Study questions: nanobody mutants against a cupredoxin domain-containing protein

The target is the cupredoxin domain-containing protein from Hyphomicrobiales.

Target sequence: MAVAFCGGALVAASPALAEDGPTLTLTVKDHKFDQAQPKAVANKPFTIIVKNLDQTPMEFESKSLRVEKIIKGGAEASFKIRALAPGKYKFEDEFHDKTAKGELVVE

Starting nanobody, numbered sequentially along the chain: QVQLVESGGGLVQPGGRLRLSCAASGFTFSIFLMQWYRQSPGTERELVAAISGKGHVTDYGDSVKGRFTISRDNAKTTVYLEMNSLKPEDTATYYCSAYGKVGSYWGRGTQVTVSS

Predicted structure:
Amino acid sequence: MAVAFCGGALVAASPALAEDGPTLTLTVKDHKFDQAQPKAVANKPFTIIVKNLDQTPMEFESKSLRVEKIIKGGAEASFKIRALAPGKYKFEDEFHDKTAKGELVVE
Amino acid sequence: QVQLVESGGGLVQPGGRLRLSCAASGFTFSIFLMQWYRQSPGTERELVAAISGKGHVTDYGDSVKGRFTISRDNAKTTVYLEMNSLKPEDTATYYCSAYGKVGSYWGRGTQVTVSS
């Protein structure tokens, strides 16, 4: 089956390949995010998924993204993010903020 | 010296209610994540509920969501667990736990038994 996704025409009603808001996945292990400067597209809503692979709890927090949530060890959480102006948006794990922090680059 | 002292456990019938308390001392209570865990004999300890230091954010285990409510009073350095609609499966030792940047602490637990 040749599902030509790259550059393809829009498909009305959505199979899994239809226009879906972008999803950014951040993974925490050993109290570190897997991406220090993840990227997102300006002026477009998107979703952040945060996966906590550690056994200790974390608190994903960002004042500029307007998110704050406890994520228990081994769990994940999903955050719908409003359209953002270009810029850098800091985030962290409140309990491990010396190592588990990053900066979303929106451009 | 850090202390976490649970109270309020006991024997209750199915459908009943209990309120657990955990009195804390010896650390800066307001900057710690406070948690309730439970464990039955022969099982792994499981998270029941958690509440952020300022009390604005909570989380619950799937089996207790909608029935249990965690809260805290930072002035009294106490965390609570309101347990409603109790089931035999909720029978366990319930532990208070504090997690923060400098470490974690555990109470000795209080027994909750739900039986006819």
């Amino acid at each position: 089956m040749a599902v030509a996704f790259c550059g393809g025409a829009l498909v009305a009603a959505s199979p899994a390949l239809a226009e879906d808001g972008p999803t950014l996945t951040l993974t925490v292990k050993d109290h570190k995010f897997d991406q220090a400067q993840p990227k997102a597209v300006a002026n477009k809503p998107f979703t952040i998924i945060v996966k906590n692979l550690d056994q200790t709890p974390m608190e994903f927090e960002s004042k500029s993204l307007r998110v704050e949530k406890i994520i228990k060890g081994g769990a994940e959480a999903s955050f719908k993010i409003r359209a953002l102006a270009p810029g850098k948006y800091k985030f962290e794990d409140e309990f491990h903020d010396k190592t588990a922090k990053g900066e979303l680059v929106v451009e | 010296q850090v202390q976490l002292v649970e109270s309020g456990g006991g024997l209750v019938q199915p459908g009943g209610r209990l309120r657990l308390s955990c009195a804390a001392s010896g650390f800066t209570f307001s900057i710690f994540l406070m948690q309730w865990y439970r464990q039955s004999p022969g099982t792994e300890r499981e998270l029941v509920a958690a509440i952020s230091g300022k009390g604005h954010v909570t989380d619950y285990g799937d089996s207790v969501k909608g029935r249990f409510t965690i809260s805290r009073d930072n002035a009294k350095t106490t965390v609570y667990l309101e347990m409603n609609s109790l089931k035999p499966e909720d029978t366990a030792t319930y532990y208070c736990s504090a997690y923060g940047k400098v470490g974690s602490y555990w109470g000795r637990g209080t027994q909750v038994t739900v039986s006819s």

Every structure and every binding outcome below is computed by a model; none of it has been measured in a laboratory.

1. Problem: Could you give a verdict on the swap aspartate 59 to leucine in the starting nanobody: a help, a hindrance, or neither for binding the target?
Solution: A help, by prediction. The mutant ranks better than the start and becomes the best design so far, so Leu59 is carried forward. Position 59 sits in CDR2, where both the old and the new side chain pack against the target's Ile70, a strand residue. The contact partner stays the same while its chemistry changes: a charged aspartate gives way to a nonpolar leucine, which is probably the better company for an isoleucine.

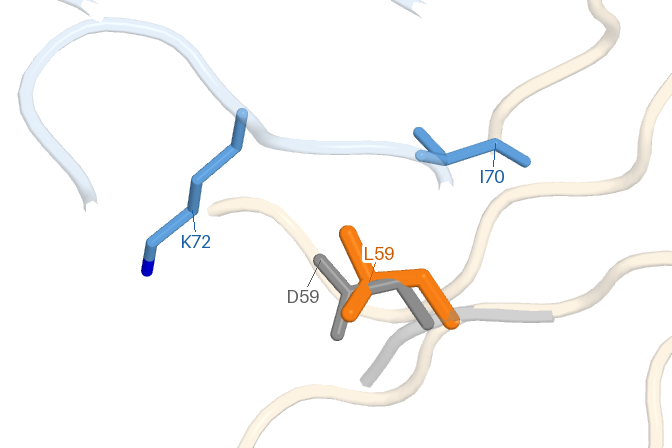
Close-up of aspartate 59 to leucine, with the old side chain in gray, the new one in orange, and the target's Ile70 and Lys72 in blue. The close-ups each come from a single predicted structure, whose polar contacts are dashed; the discussion ignores those that don't recur across predictions.

2. Problem: Tell me what the swap lysine 101 to arginine does to affinity for the target.
Solution: Lowers it, according to the model. The mutant ranks worse than the best design so far, and Lys101 stays. This CDR3 residue packs against the target's Phe95 and forms a salt bridge with its Asp97, both in a loop. Arginine is also positively charged, and it keeps both contacts. The listed contacts therefore don't explain the drop.

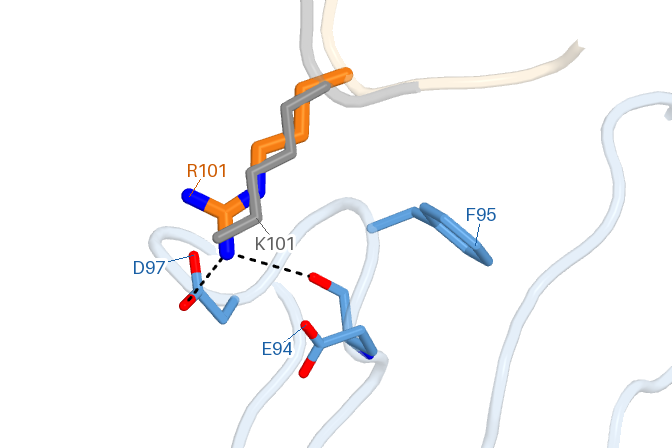
Close-up of lysine 101 to arginine, with the target's Glu94, Phe95 and Asp97.

3. Problem: Is binding to the target preserved, improved, or reduced following three swaps together: isoleucine 51 to methionine, tyrosine 99 to leucine, and lysine 101 to histidine?
Solution: Reduced, and by a wide margin in the prediction. None of the three is kept. In the best design so far, Ile51 (CDR2) only grazes the target's Ile70. Tyr99 (CDR3) packs against Thr56, Pro57, Phe95 and His96 and hydrogen-bonds to His96, while Lys101 pairs with Asp97. For the mutant, the model can't settle on a reliable placement, so no new contacts can be read. Losing tyrosine's aromatic ring and polar group may contribute, but the trial can't separate the three swaps.

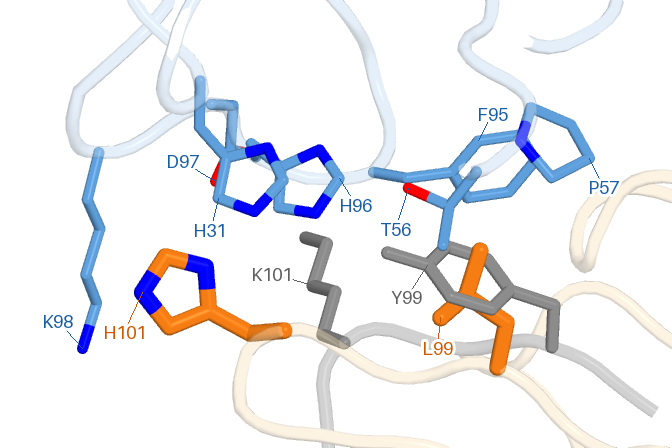
Close-up of tyrosine 99 to leucine and lysine 101 to histidine, with the target's His31, Thr56, Pro57, Phe95, His96, Asp97 and Lys98.

4. Problem: Were the binder to carry glutamine 35 to leucine, how would it fare against the target relative to the best design so far?
Solution: Likely better than the reference. The mutant takes over as the best design so far, so Leu35 joins Leu59. Position 35 is in CDR1 and makes only slight contact with the target's Pro57, before and after the swap. A nonpolar side chain plausibly suits the neighborhood of a proline better than a polar glutamine does, though so light a contact is thin evidence.

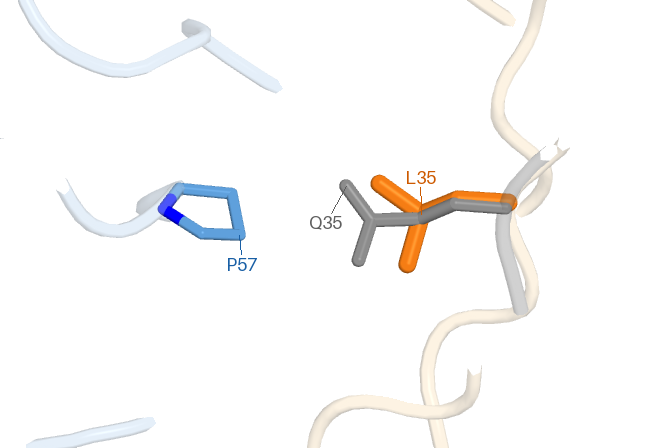
Close-up of glutamine 35 to leucine, with the target's Pro57.

5. Problem: Leucine 33 to methionine, valine 57 to asparagine and lysine 101 to isoleucine, all at once: good idea or bad idea for binding?
Solution: Bad idea; predicted binding drops steeply, and all three swaps are left behind. Leu33 (CDR1) packs against the target's Pro57, Ile70 and Phe95. Val57 (CDR2) lies against Glu68, Lys69 and Ile70, and Lys101 holds its salt bridge with Asp97. The mutant has no dependable modelled placement. Isoleucine carries no charge to offer Asp97, and asparagine is more polar than valine; either could hurt, but the trial doesn't say which swap matters.

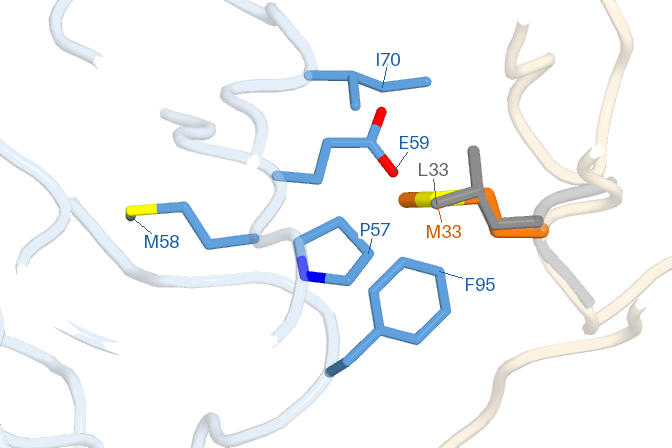
Close-up of leucine 33 to methionine, with the target's Pro57, Met58, Glu59, Ile70 and Phe95.

6. Problem: What is your verdict on leucine 33 to glutamine, isoleucine 51 to tyrosine and tyrosine 99 to tryptophan together: a help, a hindrance, or neither?
Solution: A hindrance, and a large one as modelled. The best design so far is unchanged. Leu33 and Tyr99 both bear on the target's Pro57 and Phe95, while Ile51 touches Ile70 lightly. Again the model gives no trustworthy pose for the mutant. Putting a polar glutamine where leucine meets nonpolar residues is a likely cost, but the three swaps are not tested apart here.

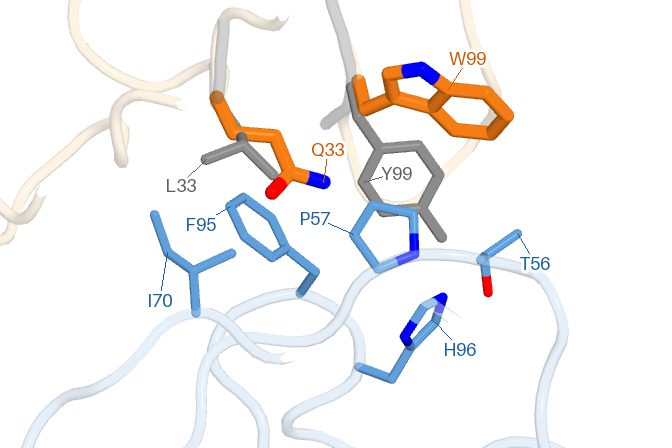
Close-up of tyrosine 99 to tryptophan and leucine 33 to glutamine, the mutant laid onto the earlier design's pose, with the target's Thr56, Pro57, Ile70, Phe95 and His96.

7. Problem: Tell me what lysine 101 to arginine does to affinity for the target, now that the best design so far carries Leu35 as well as Leu59.
Solution: Leaves it about unchanged, the model suggests, and Lys101 is retained. Arg101 packs against the target's Phe95 and keeps the salt bridge with Asp97, just as lysine does. Equal charge and equal contacts fit an even result. The same swap ranked worse before Leu35 was present, and the contacts don't show why the two results differ.

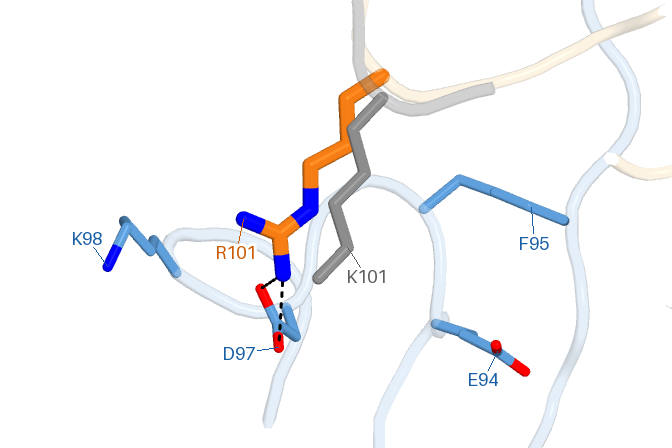
Close-up of lysine 101 to arginine, with the target's Glu94, Phe95, Asp97 and Lys98.

8. Problem: Is binding to the target preserved, improved, or reduced following histidine 56 to asparagine?
Solution: Preserved, more or less, in the prediction; the mutant does not replace the best design so far. His56, in CDR2, has no lasting contact with the target. Asn56 gains a hydrogen bond to the target's Glu68, a strand residue. The new bond brings no clear gain in rank, perhaps because one polar contact adds little by itself.

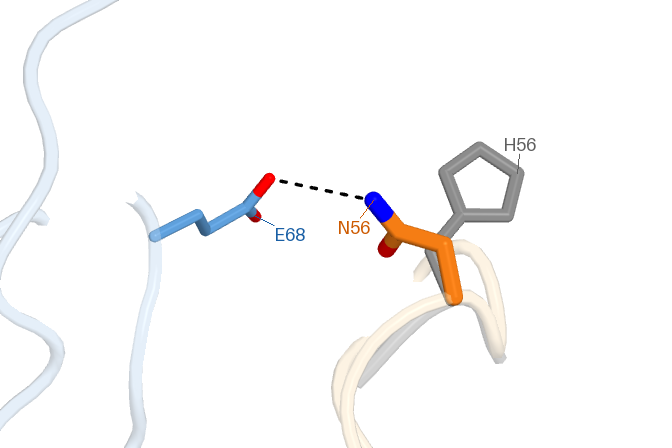
Close-up of histidine 56 to asparagine, with the target's Glu68.

9. Problem: Were the binder to carry threonine 58 to leucine, how would it fare against the target relative to the best design so far?
Solution: Likely far worse than the reference, so Thr58 stays. This CDR2 residue has no steady contact with the target, although its neighbors Val57 and Leu59 both do. The mutant gets no confident placement, and the contacts don't explain the loss. What the trial does show is that a position can matter to the prediction without touching the target.

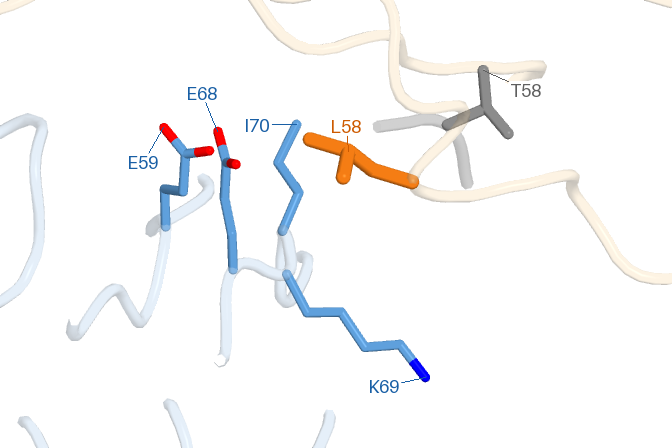
Close-up of threonine 58 to leucine, with the target's Glu59, Glu68, Lys69 and Ile70.

10. Problem: Isoleucine 51 to leucine: good idea or bad idea for binding?
Solution: Bad idea; predicted binding drops, and Ile51 is kept. Both side chains are nonpolar and similar in size, and both graze the target's Ile70 only lightly. Nothing in the contacts accounts for the lower rank. This CDR2 position seems sensitive to the shape of its side chain even when its character is unchanged.

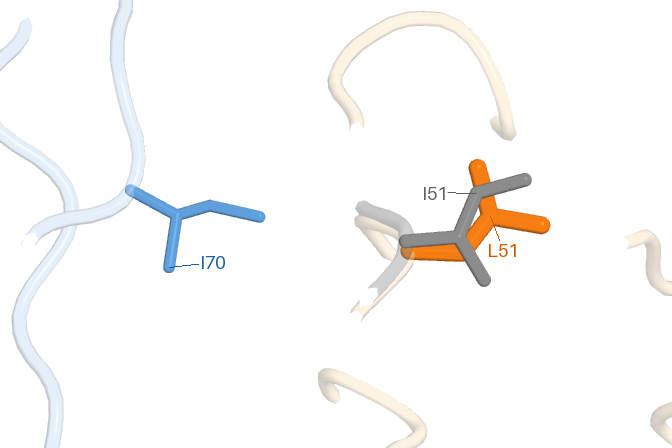
Close-up of isoleucine 51 to leucine, with the target's Ile70.

11. Problem: Could you give a verdict on leucine 33 to phenylalanine: a help, a hindrance, or neither?
Solution: A hindrance, and a severe one by prediction. Leu33 remains. It packs against the target's Pro57, Ile70 and Phe95 from CDR1, and with phenylalanine in its place the model finds no reliable pose. Because this is a single swap, the loss belongs to position 33. Phenylalanine is nonpolar too, so its bulkier ring may simply not fit where leucine does.

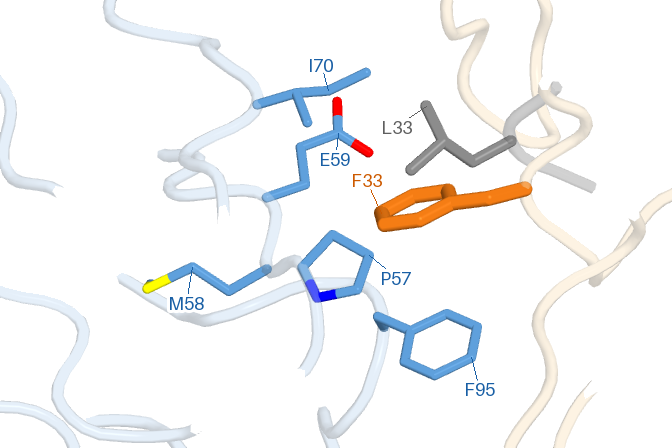
Close-up of leucine 33 to phenylalanine, with the target's Pro57, Met58, Glu59, Ile70 and Phe95.

12. Problem: Tell me what isoleucine 31 to methionine, leucine 33 to tyrosine and tyrosine 99 to serine, made together, do to affinity for the target.
Solution: They lower it greatly in the model, and none is adopted. Ile31 (CDR1) has only a light touch on the target's Phe95, whereas Leu33 and Tyr99 make broad contacts around Pro57 and Phe95. The mutant has no dependable placement. Serine is far smaller than tyrosine and has no ring to cover those residues, a plausible part of the loss, but the share of each swap is unknown.

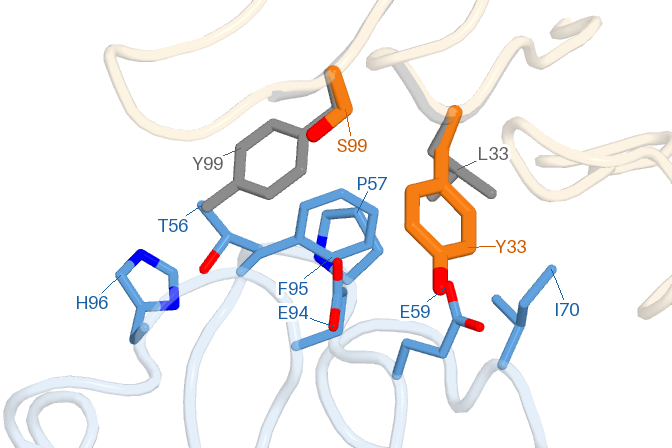
Close-up of leucine 33 to tyrosine and tyrosine 99 to serine, the mutant laid onto the earlier design's pose, with the target's Thr56, Pro57, Glu59, Ile70, Glu94, Phe95 and His96.

13. Problem: Is binding preserved, improved, or reduced following isoleucine 51 to tyrosine, tyrosine 99 to methionine and glycine 100 to leucine together?
Solution: Reduced, and heavily, in the prediction; the best design so far stands. Here the new contacts can be read. Met99 still packs against the target's Pro57 and Phe95 but loses Thr56, His96 and the hydrogen bond to His96. Tyr51 and Leu100 lose the faint touches of Ile51 on Ile70 and Gly100 on Phe95, and the framework's Leu47 lets go of Lys72. Elsewhere, the binder's Ser52 gains a hydrogen bond to Glu59, and its Lys54 a salt bridge with Glu61. These polar gains apparently don't repay the losses, though no single swap can be blamed.

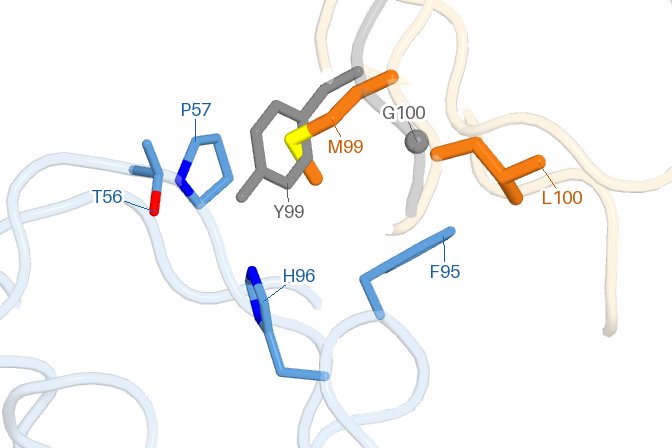
Close-up of tyrosine 99 to methionine and glycine 100 to leucine, with the target's Thr56, Pro57, Phe95 and His96.

14. Problem: Were the binder to carry tyrosine 99 to phenylalanine, how would it fare against the target relative to the best design so far?
Solution: Likely on par with the reference, and Tyr99 is retained. Phe99 keeps its packing on the target's Thr56, Pro57 and Phe95 but gives up His96, including the hydrogen bond. Since the rank barely moves, the aromatic ring probably matters more here than the hydroxyl group.

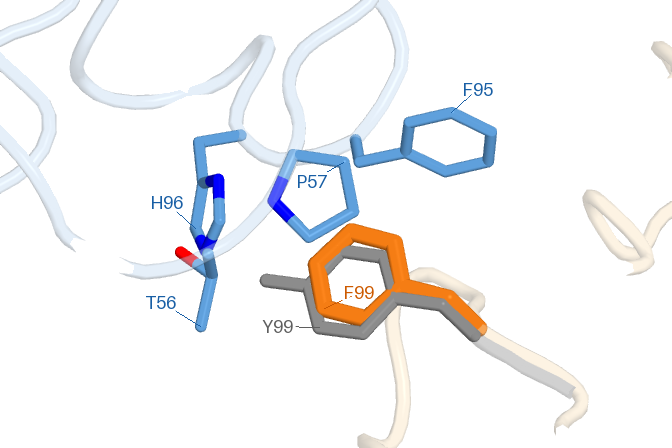
Close-up of tyrosine 99 to phenylalanine, with the target's Thr56, Pro57, Phe95 and His96.

15. Problem: Valine 57 to phenylalanine: good idea or bad idea for binding?
Solution: Bad idea; predicted binding falls sharply, and Val57 stays. Valine packs against the target's Glu68, Lys69 and Ile70, while Phe57 keeps only Glu68. Leu59 next door also loses its packing on Ile70. The large ring is probably too bulky for this part of CDR2, costing its neighbor a contact as well as its own.

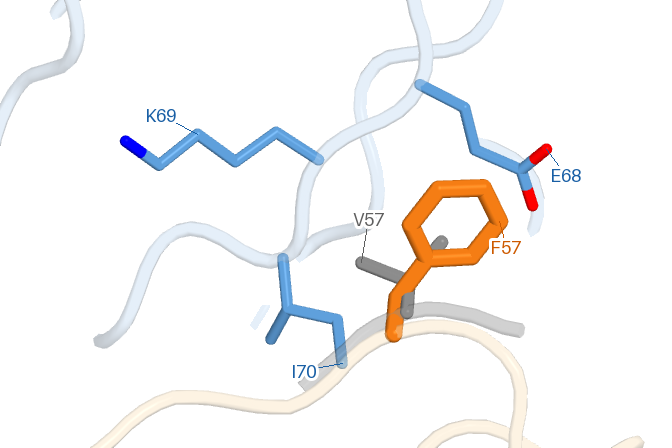
Close-up of valine 57 to phenylalanine, with the target's Glu68, Lys69 and Ile70.

16. Problem: What is your verdict on histidine 56 to asparagine, valine 57 to leucine and lysine 101 to arginine together: a help, a hindrance, or neither?
Solution: A help, the model predicts. The mutant becomes the best design so far, and all three swaps are carried forward. Asn56 hydrogen-bonds to the target's Glu68. Leu57 packs against Glu59, Glu68 and Ile70, trading Lys69 for Glu59. Arg101 keeps Phe95 and the salt bridge with Asp97. On this same background, the swaps at 56 and 101 each made little difference alone. That points toward Leu57, a modestly larger nonpolar side chain, but it was not tried alone, and the three may work jointly.

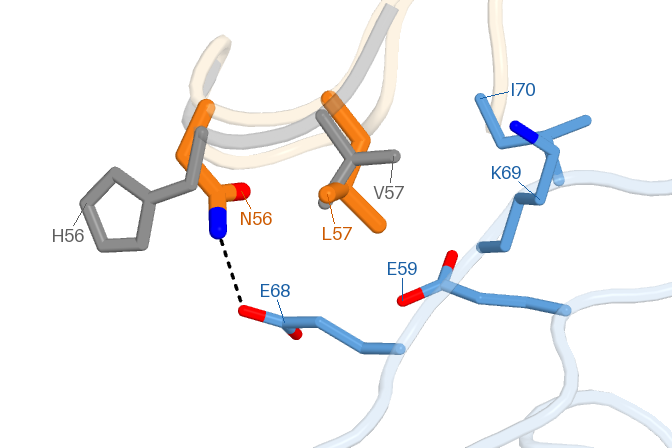
Close-up of valine 57 to leucine and histidine 56 to asparagine, with the target's Glu59, Glu68, Lys69 and Ile70.

17. Problem: Tell me what lysine 54 to arginine does to affinity for the target.
Solution: Leaves it about unchanged, as computed, and Lys54 is kept. In CDR2, Lys54 has no steady contact with the target, while Arg54 forms a salt bridge with Glu68. Opposite charges make that pairing reasonable, yet it earns no clear gain, perhaps because Asn56 already engages Glu68.

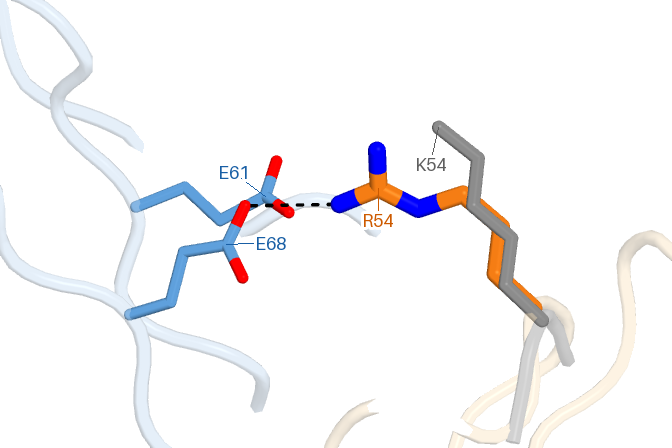
Close-up of lysine 54 to arginine, with the target's Glu61 and Glu68.

18. Problem: Is binding to the target preserved, improved, or reduced following leucine 35 to valine?
Solution: Reduced, by prediction, so Leu35 stays. Leucine makes a slight contact with the target's Pro57, and valine makes no steady one. Valine is nonpolar but smaller, so it may fall short of the proline.

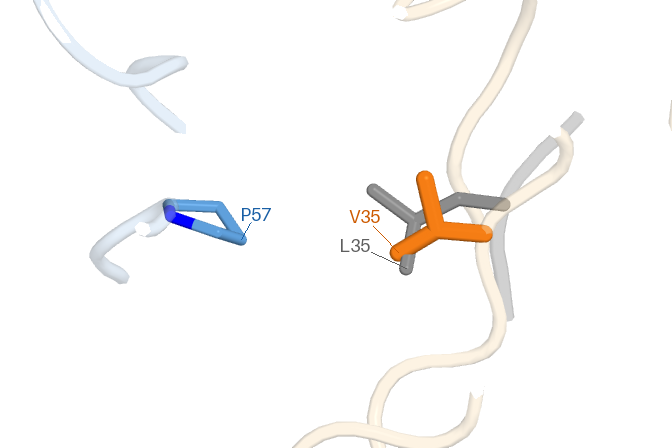
Close-up of leucine 35 to valine, with the target's Pro57.

The overall best is therefore the mutant from problem 16, which carries Leu35, Asn56, Leu57, Leu59 and Arg101. It is predicted to bind far better than the starting nanobody, and its modelled interface is held with moderate confidence.

Final sequence: QVQLVESGGGLVQPGGRLRLSCAASGFTFSIFLMLWYRQSPGTERELVAAISGKGNLTLYGDSVKGRFTISRDNAKTTVYLEMNSLKPEDTATYYCSAYGRVGSYWGRGTQVTVSS

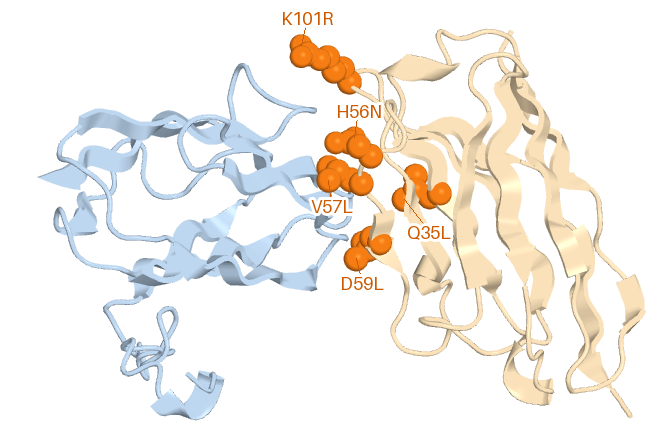
The whole final complex, with the target in pale blue, the binder in pale orange, and the side chains that differ from the start as orange spheres.

What this target wants from a binder

The predictions favor a nonpolar center with polar contacts around it. At the center are the target's Pro57, Ile70 and Phe95. Position 33 meets all three and appears to want leucine: phenylalanine fails there alone, and methionine, glutamine and tyrosine fail in company with other swaps. Position 59 favors leucine over aspartate beside Ile70. Position 35 favors leucine over both glutamine and valine, despite its light contact.

Position 99 needs an aromatic side chain that covers Thr56, Pro57 and Phe95. Tyrosine and phenylalanine rank about equally, while leucine, methionine, serine and even tryptophan appear only in combinations that fail. At position 57, a medium-sized nonpolar side chain looks best. Phenylalanine is too much, and leucine belongs to the winning trio, though its own share is unproven.

Position 101 calls for a positive charge to face Asp97. Lysine and arginine both supply it, with no settled preference between them. Extra polar contacts to Glu68, from position 54 or 56, look harmless but bring no clear gain alone.

The predictions advise against bulk at positions 33 and 57, and against disturbing Ile51 or Thr58, which are sensitive despite touching the target little or not at all. They also counsel caution with multiple swaps at contact positions: most such mutants fare far worse, and they rarely reveal which change is to blame.